Scientist: The target is a Dabb family protein from Bacillales, with this sequence: MFEHIVLLKLKSDVPADRQEEAVKLAQAFKGAIPGIVDLSAGINVTEEAEHMQGYTLGIRVTFENRQACRDYIQHPLNQNLLQSIGPLVEGIVVMDYPIA

The starting binder is a nanobody: EVQLVESGGRLVRTGGSLRLSCAASGFTGRILLMGWFRQAPGKEREVVAAIIISTGYTWHADFVKGRFTISRDNAKNTVYLQMNSLKPEDTAVYYCAALAEDSSGTGFPYWGQGTQVTVSS

Co-folded model of the target and the binder:
């Protein structure tokens, strides 16, 4: 299997409901985009605030294989979500790794 | 009470056309996303098309690209699936599904009962 983690740092003036909408749309991808084994998305609620560095939105996807991850990255639903929030984003961290 | 009601499924010949409708009612929050799914006997349910209600952005699966078109009527809270150039492999129960801002969990929490589409050779 293949793990894909995305953390987003959003501009300070982004409303909470806009972030929640993005989380809800991402959560629907499990039912809509093929090759997803598991998915979670959420708003950062860490008590380790000194390690947050302004990253408030997380999306984690477990794929069947690496090719499914490549297809997801290019999938129009995912790209449309990223384009819609792109003007609000100050930073992106991505981590990909194989798992059992 | 929240309801999604599909209509328009019937028997058609190969090469024919159908238009499916899905009327949404009883939602207290905004509907964010609506989609059409289908399930043929013995197969997993698969997404056919989706529309993001807030932006009007539409997406279609590759196996229906150029043949099916999702659209909406915001005044009636209704989405449509125009199905052209139908093939026997399009035979399935077609389901409407929705995600609203007050939904919980993953995937699509709201589903219609489905409407049968049968394409004869």
């Amino acid at each position: 299997m293949f793990e894909h983690i995305v953390l987003l740092k959003l501009k300070s003036d982004v409303p909470a409901d806009r972030q929640e909408e993005a989380v809800k749309l991402a959560q629907a991808f499990k039912g809509a985009i093929p090759g997803i084994v598991d998915l979670s998305a959420g708003i950062n609620v860490t008590e380790e605030a000194e390690h947050m560095q302004g990253y408030t939105l997380g999306i984690r996807v477990t794929f069947e294989n690496r090719q499914a991850c490549r297809d997801y990255i290019q999938h129009p639903l995912n790209q449309n979500l990223l384009q819609s929030i792109g003007p609000l984003v100050e930073g992106i961290v991505v981590m990909d790794y194989p798992i059992a | 009470e929240v309801q999604l009601v599909e209509s328009g499924g019937r028997l058609v010949r190969t090469g024919g056309s159908l238009r499916l409708s899905c009327a949404a009612s009883g939602f207290t929050g905004r509907i964010l996303l609506m989609g059409w799914f289908r399930q043929a006997p013995g197969k997993e349910r698969e997404v056919v098309a989706a529309i993001i209600i807030s932006t009007g952005y539409t997406w279609h699966a590759d196996f229906v690209k150029g043949r099916f078109t999702i659209s909406r009527d915001n005044a009636k809270n209704t989405v449509y699936l125009q199905m052209n150039s139908l093939k026997p492999e399009d035979t399935a129960v077609y389901y409407c599904a929705a995600l609203a801002e007050d939904s919980s969990g993953t995937g699509f929490p709201y589903w219609g009962q489905g409407t049968q589409v049968t394409v004869s050779s």

How does it sit?

Colleague: All the structures and binding effects here are computed predictions, and none is measured. Numbering runs sequentially along each chain, not by an antibody scheme.

The nanobody covers a mostly helical surface. In CDR1, Leu32 and Leu33 lie against target Glu21, Lys24 and Leu25. In CDR2, Ser54 hydrogen-bonds to target Glu21, while Tyr57 and Trp59 meet the target's stretch from His75 to Asn80. CDR3 runs along target Lys24, Gln27 and Ala28, and framework Phe37 and Val47 touch a target loop at Gly31 and Ala32.

Scientist: What does I52Y+S103I do? Binder Ile52 only grazes target Asn80, and the backbone of Ser103 hydrogen-bonds to target Lys24.

Colleague: Predicted binding is much stronger, so this mutant becomes the template for further substitutions. The pose shifts, and Tyr52 rests against target Leu25, Asn80 and Ser84, hydrogen-bonding to the backbones of Asn80 and Leu81. Ile103 makes no lasting contact. The larger ring plausibly bridges the helices, though neither substitution is tested alone.

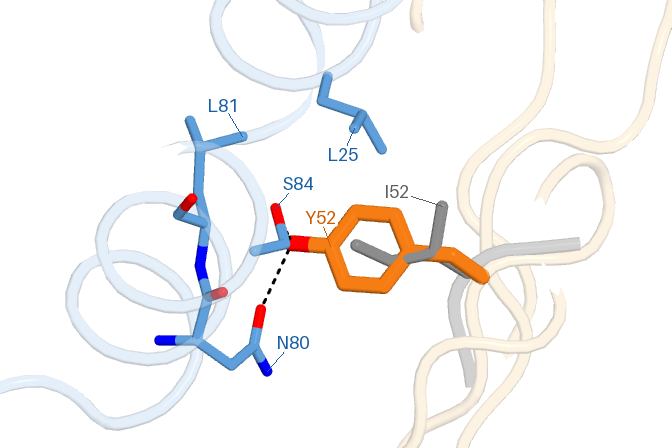
I52Y near target Leu25, Asn80, Leu81 and Ser84, with the old binder overlaid on the new pose, the old side chain gray, the new orange and target residues blue. The close-ups each come from a single predicted structure, whose polar contacts are dashed; the text goes by what most predictions agree on, which may be fewer bonds.

Scientist: And G107A? That CDR3 glycine hydrogen-bonds to target Gln27 through its backbone.

Colleague: It is expected to reduce affinity sharply, and the template stays. No reliable pose emerges. Perhaps the loop lacks room for a methyl group, or needs a backbone shape that glycine adopts most easily.

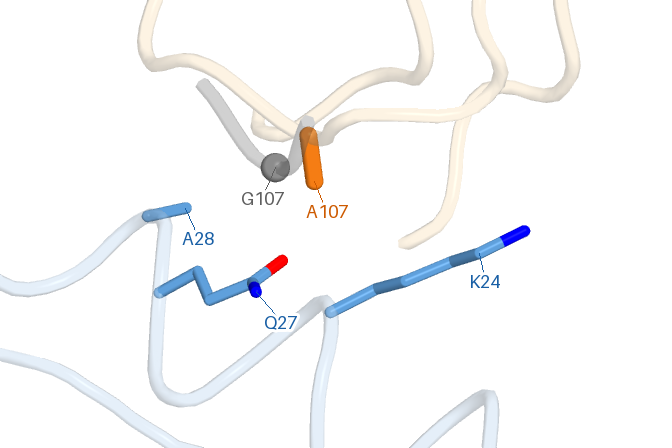
G107A beside target Lys24, Gln27 and Ala28.

Scientist: In CDR2, Thr55 just brushes target Arg18. What about T55L?

Colleague: That is predicted to be advantageous and is carried forward. Leu55 only skims target Arg18 and Ser84. Binder Tyr57 gains contact with target Asn80, and Trp111 with target Ala32, but Tyr52 loses its hydrogen bonds and Leu33 leaves target Leu25. These mixed changes don't clearly explain the gain.

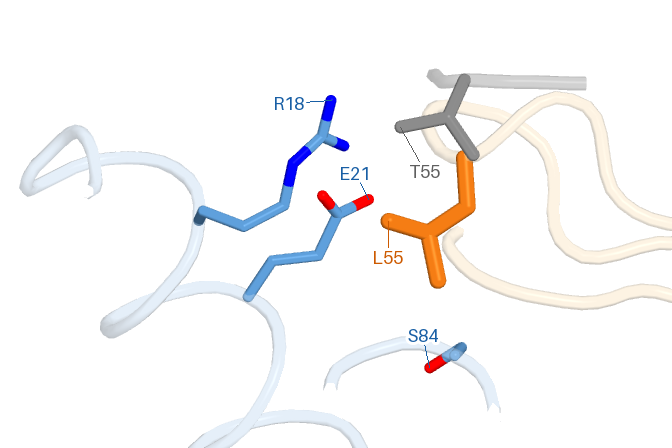
T55L with target Arg18, Glu21 and Ser84.

Scientist: S54R+L55D replaces that leucine and the serine bonded to target Glu21. How does it fare?

Colleague: Predicted binding is far weaker, so neither is kept. In a shifted pose, Arg54 forms a salt bridge with target Glu21 but also approaches the positive Arg18, while Asp55 hardly reaches target Asn80. Framework contacts with target Pro76 and Leu77 disappear. Repulsion and lost packing may outweigh the salt bridge.

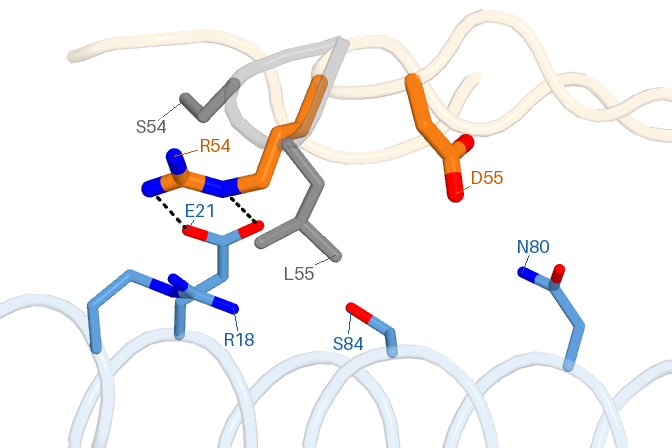
S54R+L55D among target Arg18, Glu21, Asn80 and Ser84.

Scientist: What about W59G+G107Q? Binder Trp59 lies against target Pro76 and Asn80, hydrogen-bonding to the latter, and Gly107 bonds to target Gln27.

Colleague: The pair is predicted to be very damaging and is dropped. The mutant cannot be placed with confidence. Removing the broad tryptophan ring, crowding CDR3, or both could be responsible.

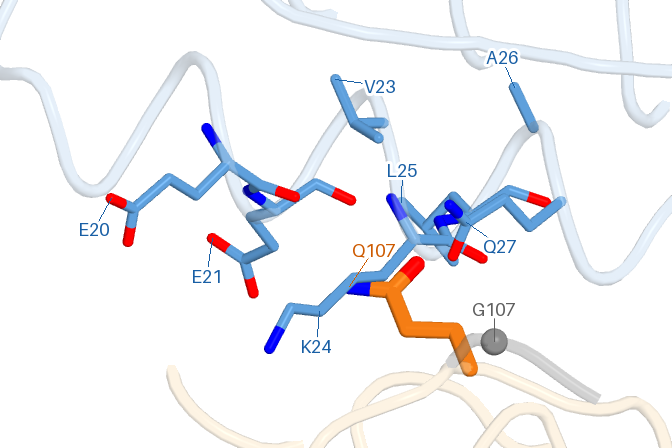
G107Q overlaid on the earlier pose, along target residues Glu20 to Gln27.

Scientist: In CDR3, Leu99 touches target Leu25 and Ala28, while Phe108 only grazes that alanine. What does L99M+F108A do?

Colleague: It is expected to enhance affinity and becomes the template. Met99 keeps the leucine's contacts and adds target Phe29 and Leu77. Ala108 remains marginal, and binder Val47 loses target Pro76. The longer, flexible methionine may fit this hydrophobic patch better, although removing the phenylalanine could also contribute.

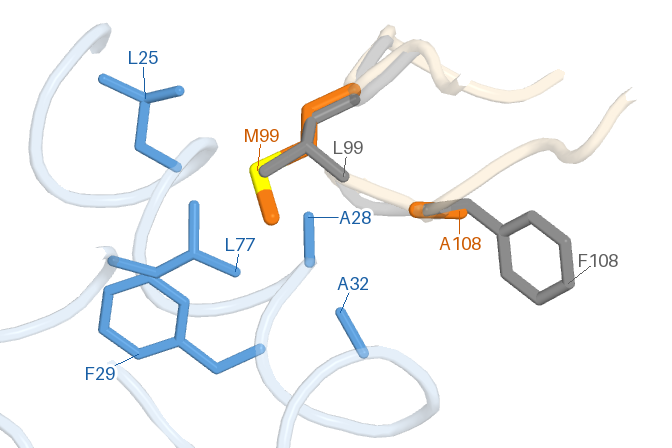
L99M+F108A with target Leu25, Ala28, Phe29, Ala32 and Leu77.

Scientist: Binder Tyr52 now rests on target Leu25 and Asn80, and Ala108 skims target Ala28. What happens with Y52I+A108F?

Colleague: Restoring those starting residues makes predicted binding much weaker, and the template holds. There is no dependable pose to inspect. Isoleucine may fall short of the tyrosine's reach, or phenylalanine may disturb CDR3.

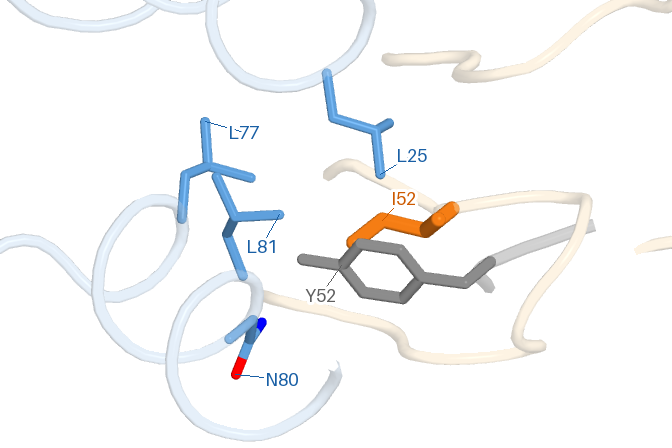
Y52I near target Leu25, Leu77, Asn80 and Leu81.

Scientist: And G107K+P109G? The backbone of binder Gly107 now bonds to both target Gln27 and the backbone of Ala28, while binder Pro109 sits against target Ala28 and Gly31.

Colleague: A large loss of affinity is expected, so both are left out. The binder's placement is uncertain. Lysine adds bulk at a close backbone approach, and losing proline may loosen the loop.

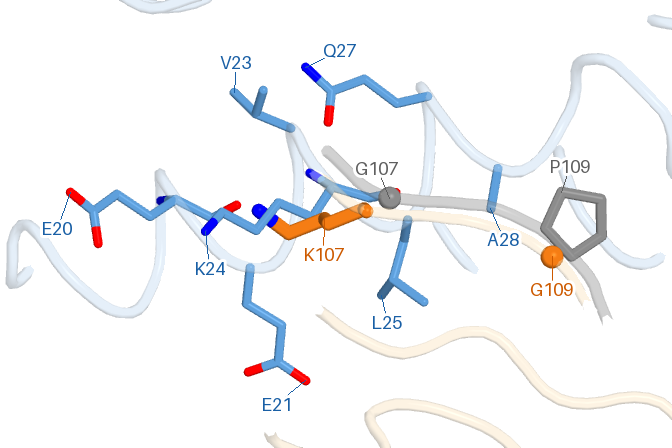
G107K+P109G overlaid on the earlier pose, near target Glu21, Lys24, Gln27 and Ala28.

Scientist: Y52R+A108F again changes the tyrosine on target Leu25 and Asn80 and the alanine near target Ala28. What is the result?

Colleague: Predicted binding is far weaker than for the template, which stays. No convincing pose is found. A charged arginine may suit the surface around target Leu25 poorly, but the accompanying phenylalanine prevents a clean attribution.

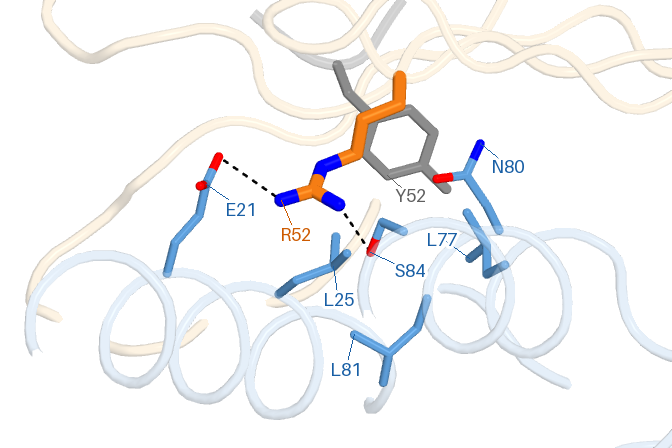
Y52R among target Glu21, Leu25, Leu77, Asn80, Leu81 and Ser84.

Scientist: What about G107V alone, at the glycine bonded to target Gln27 and Ala28?

Colleague: It is predicted to be severely damaging and is discarded. The mutant has no trustworthy pose. Valine branches close to the backbone, so it could both crowd the helix and restrict the loop's shape.

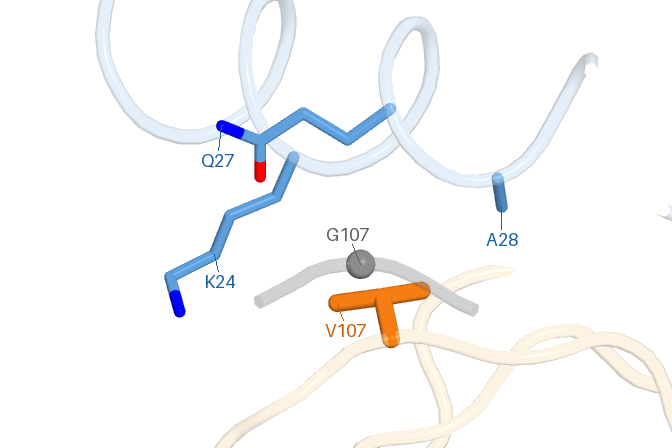
G107V beside target Lys24, Gln27 and Ala28.

Scientist: How does Y52H+G107P fare, replacing that same glycine and the tyrosine on target Leu25 and Asn80?

Colleague: It is expected to reduce affinity greatly, leaving the template unchanged. The pose is unresolved. Histidine is smaller and more polar than tyrosine, while proline constrains the backbone and lacks an amide hydrogen to donate. Either could matter.

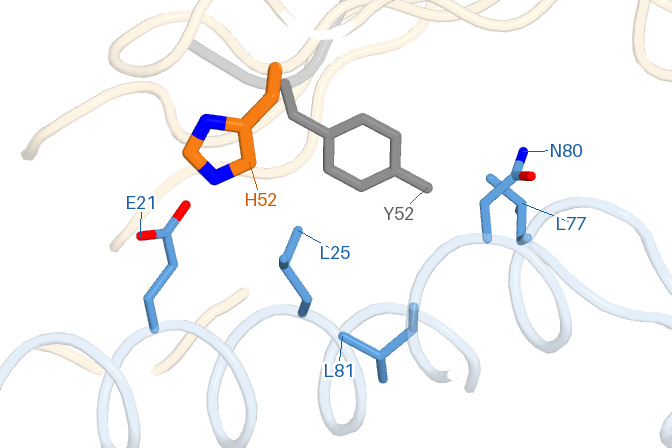
Y52H overlaid on the earlier pose, near target Leu25, Leu77, Asn80 and Leu81.

Scientist: What does G107A do on the current template, where the glycine bonds to target Ala28 as well as Gln27?

Colleague: Again predicted binding is much weaker, and glycine stays. Ala107 touches target Lys24 and keeps the Gln27 bond, but loses the one to Ala28. Binder Met99 also leaves target Leu25 and Phe29. Even a methyl group seems to unseat CDR3.

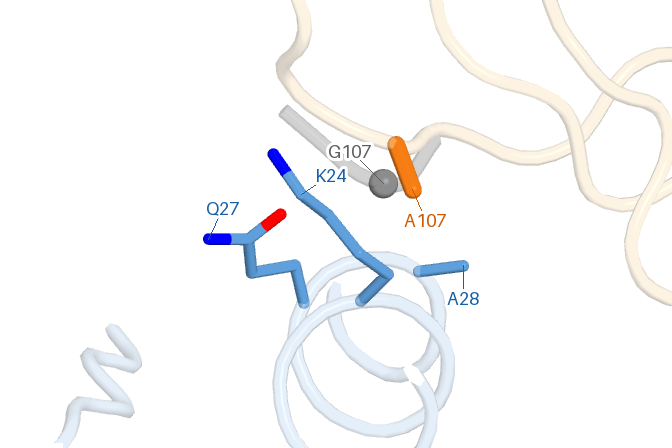
G107A with target Lys24, Gln27 and Ala28.

Scientist: And W59S, where the tryptophan covers target Pro76 and Asn80 and hydrogen-bonds to the asparagine?

Colleague: Predicted binding is weaker, so it is not adopted. Ser59 still hydrogen-bonds to target Asn80, but the ring's packing is gone, and binder Met99 loses target Phe29. That suggests the tryptophan's surface matters beyond its hydrogen bond.

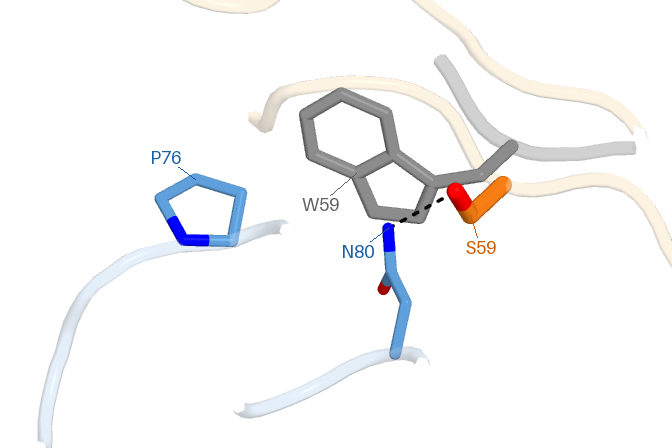
W59S beside target Pro76 and Asn80.

Scientist: Binder Gly105 makes a backbone hydrogen bond to target Lys24. What about G105Y?

Colleague: That is predicted to be highly damaging, and the template remains. Without a reliable pose, I can only infer that the ring is too bulky or the loop needs glycine's flexibility.

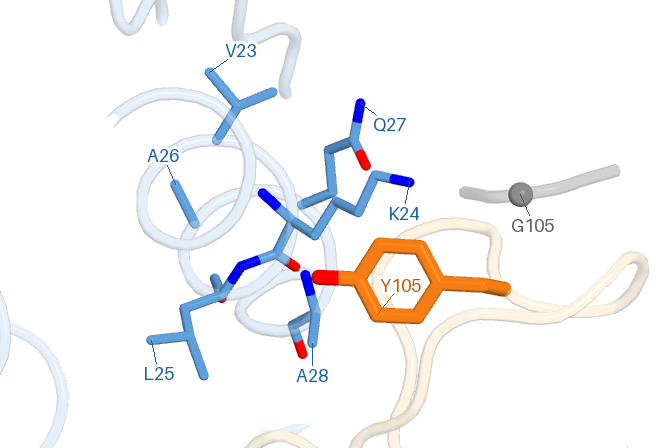
G105Y overlaid on the earlier pose, along target Val23 to Ala28.

Scientist: In CDR1, Leu33 is back against target Leu25. What does L33F do?

Colleague: It is predicted to be tolerated, with binding about unchanged, so leucine stays. Phe33 touches target Leu77 instead. Binder Val47 regains target Pro76 while Met99 loses target Phe29, apparently an even trade of hydrophobic contacts.

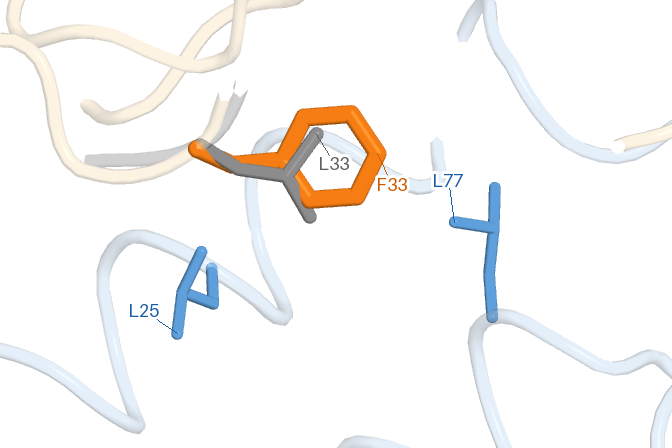
L33F with target Leu25 and Leu77.

Scientist: What about Y52N+G107S, changing the tyrosine on target Leu25 and Asn80 and the glycine bonded to target Gln27 and Ala28?

Colleague: The pair is expected to reduce affinity substantially and is not kept. Asn52 merely brushes target Glu21, Leu25 and Ser84. Ser107 touches target Lys24, bonds to its backbone and retains the Gln27 bond, but loses the Ala28 bond. The new contacts probably cannot offset what is lost.

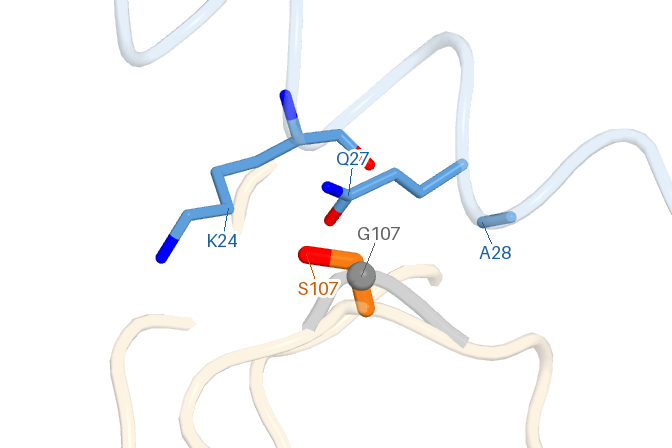
G107S beside target Lys24, Gln27 and Ala28.

Scientist: Which design comes out best overall?

Colleague: The one carrying I52Y+T55L+L99M+S103I+F108A. Its predicted binding is much stronger than the starting design's, and its interface is modelled with confidence. Its sequence is: EVQLVESGGRLVRTGGSLRLSCAASGFTGRILLMGWFRQAPGKEREVVAAIYISLGYTWHADFVKGRFTISRDNAKNTVYLQMNSLKPEDTAVYYCAAMAEDISGTGAPYWGQGTQVTVSS

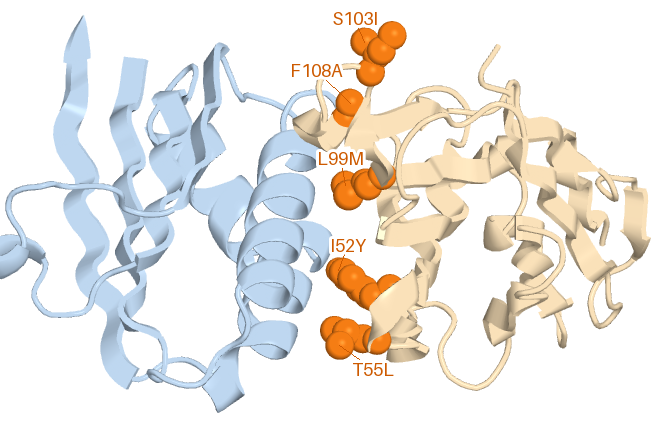
The whole final complex, with the target pale blue, the binder pale orange and side chains that differ from the start as orange spheres.

Scientist: So what does this target want from a binder?

Colleague: The predictions favor hydrophobic coverage around target Leu25, Ala28, Phe29 and Leu77, with a CDR3 backbone lying close to the helix. Binder Met99 reaches across that patch, and Tyr52 spans target Leu25 and Asn80, although neither is tested in isolation. Single substitutions favor tryptophan over serine at binder position 59 and leucine over threonine at 55, while 33 accepts leucine or phenylalanine. Polar contacts complete the modelled interface, with Ser54 bonding to target Glu21 and Glu101 forming a salt bridge with target Lys24.

Above all, the predictions favor glycine at binder position 107, where even alanine is costly, and, on thinner evidence, at 105. They argue against adding bulk there or stripping the ring from 59. From paired substitutions only, they also discourage replacing Tyr52 or putting arginine at 54 with aspartate at 55, near target Arg18.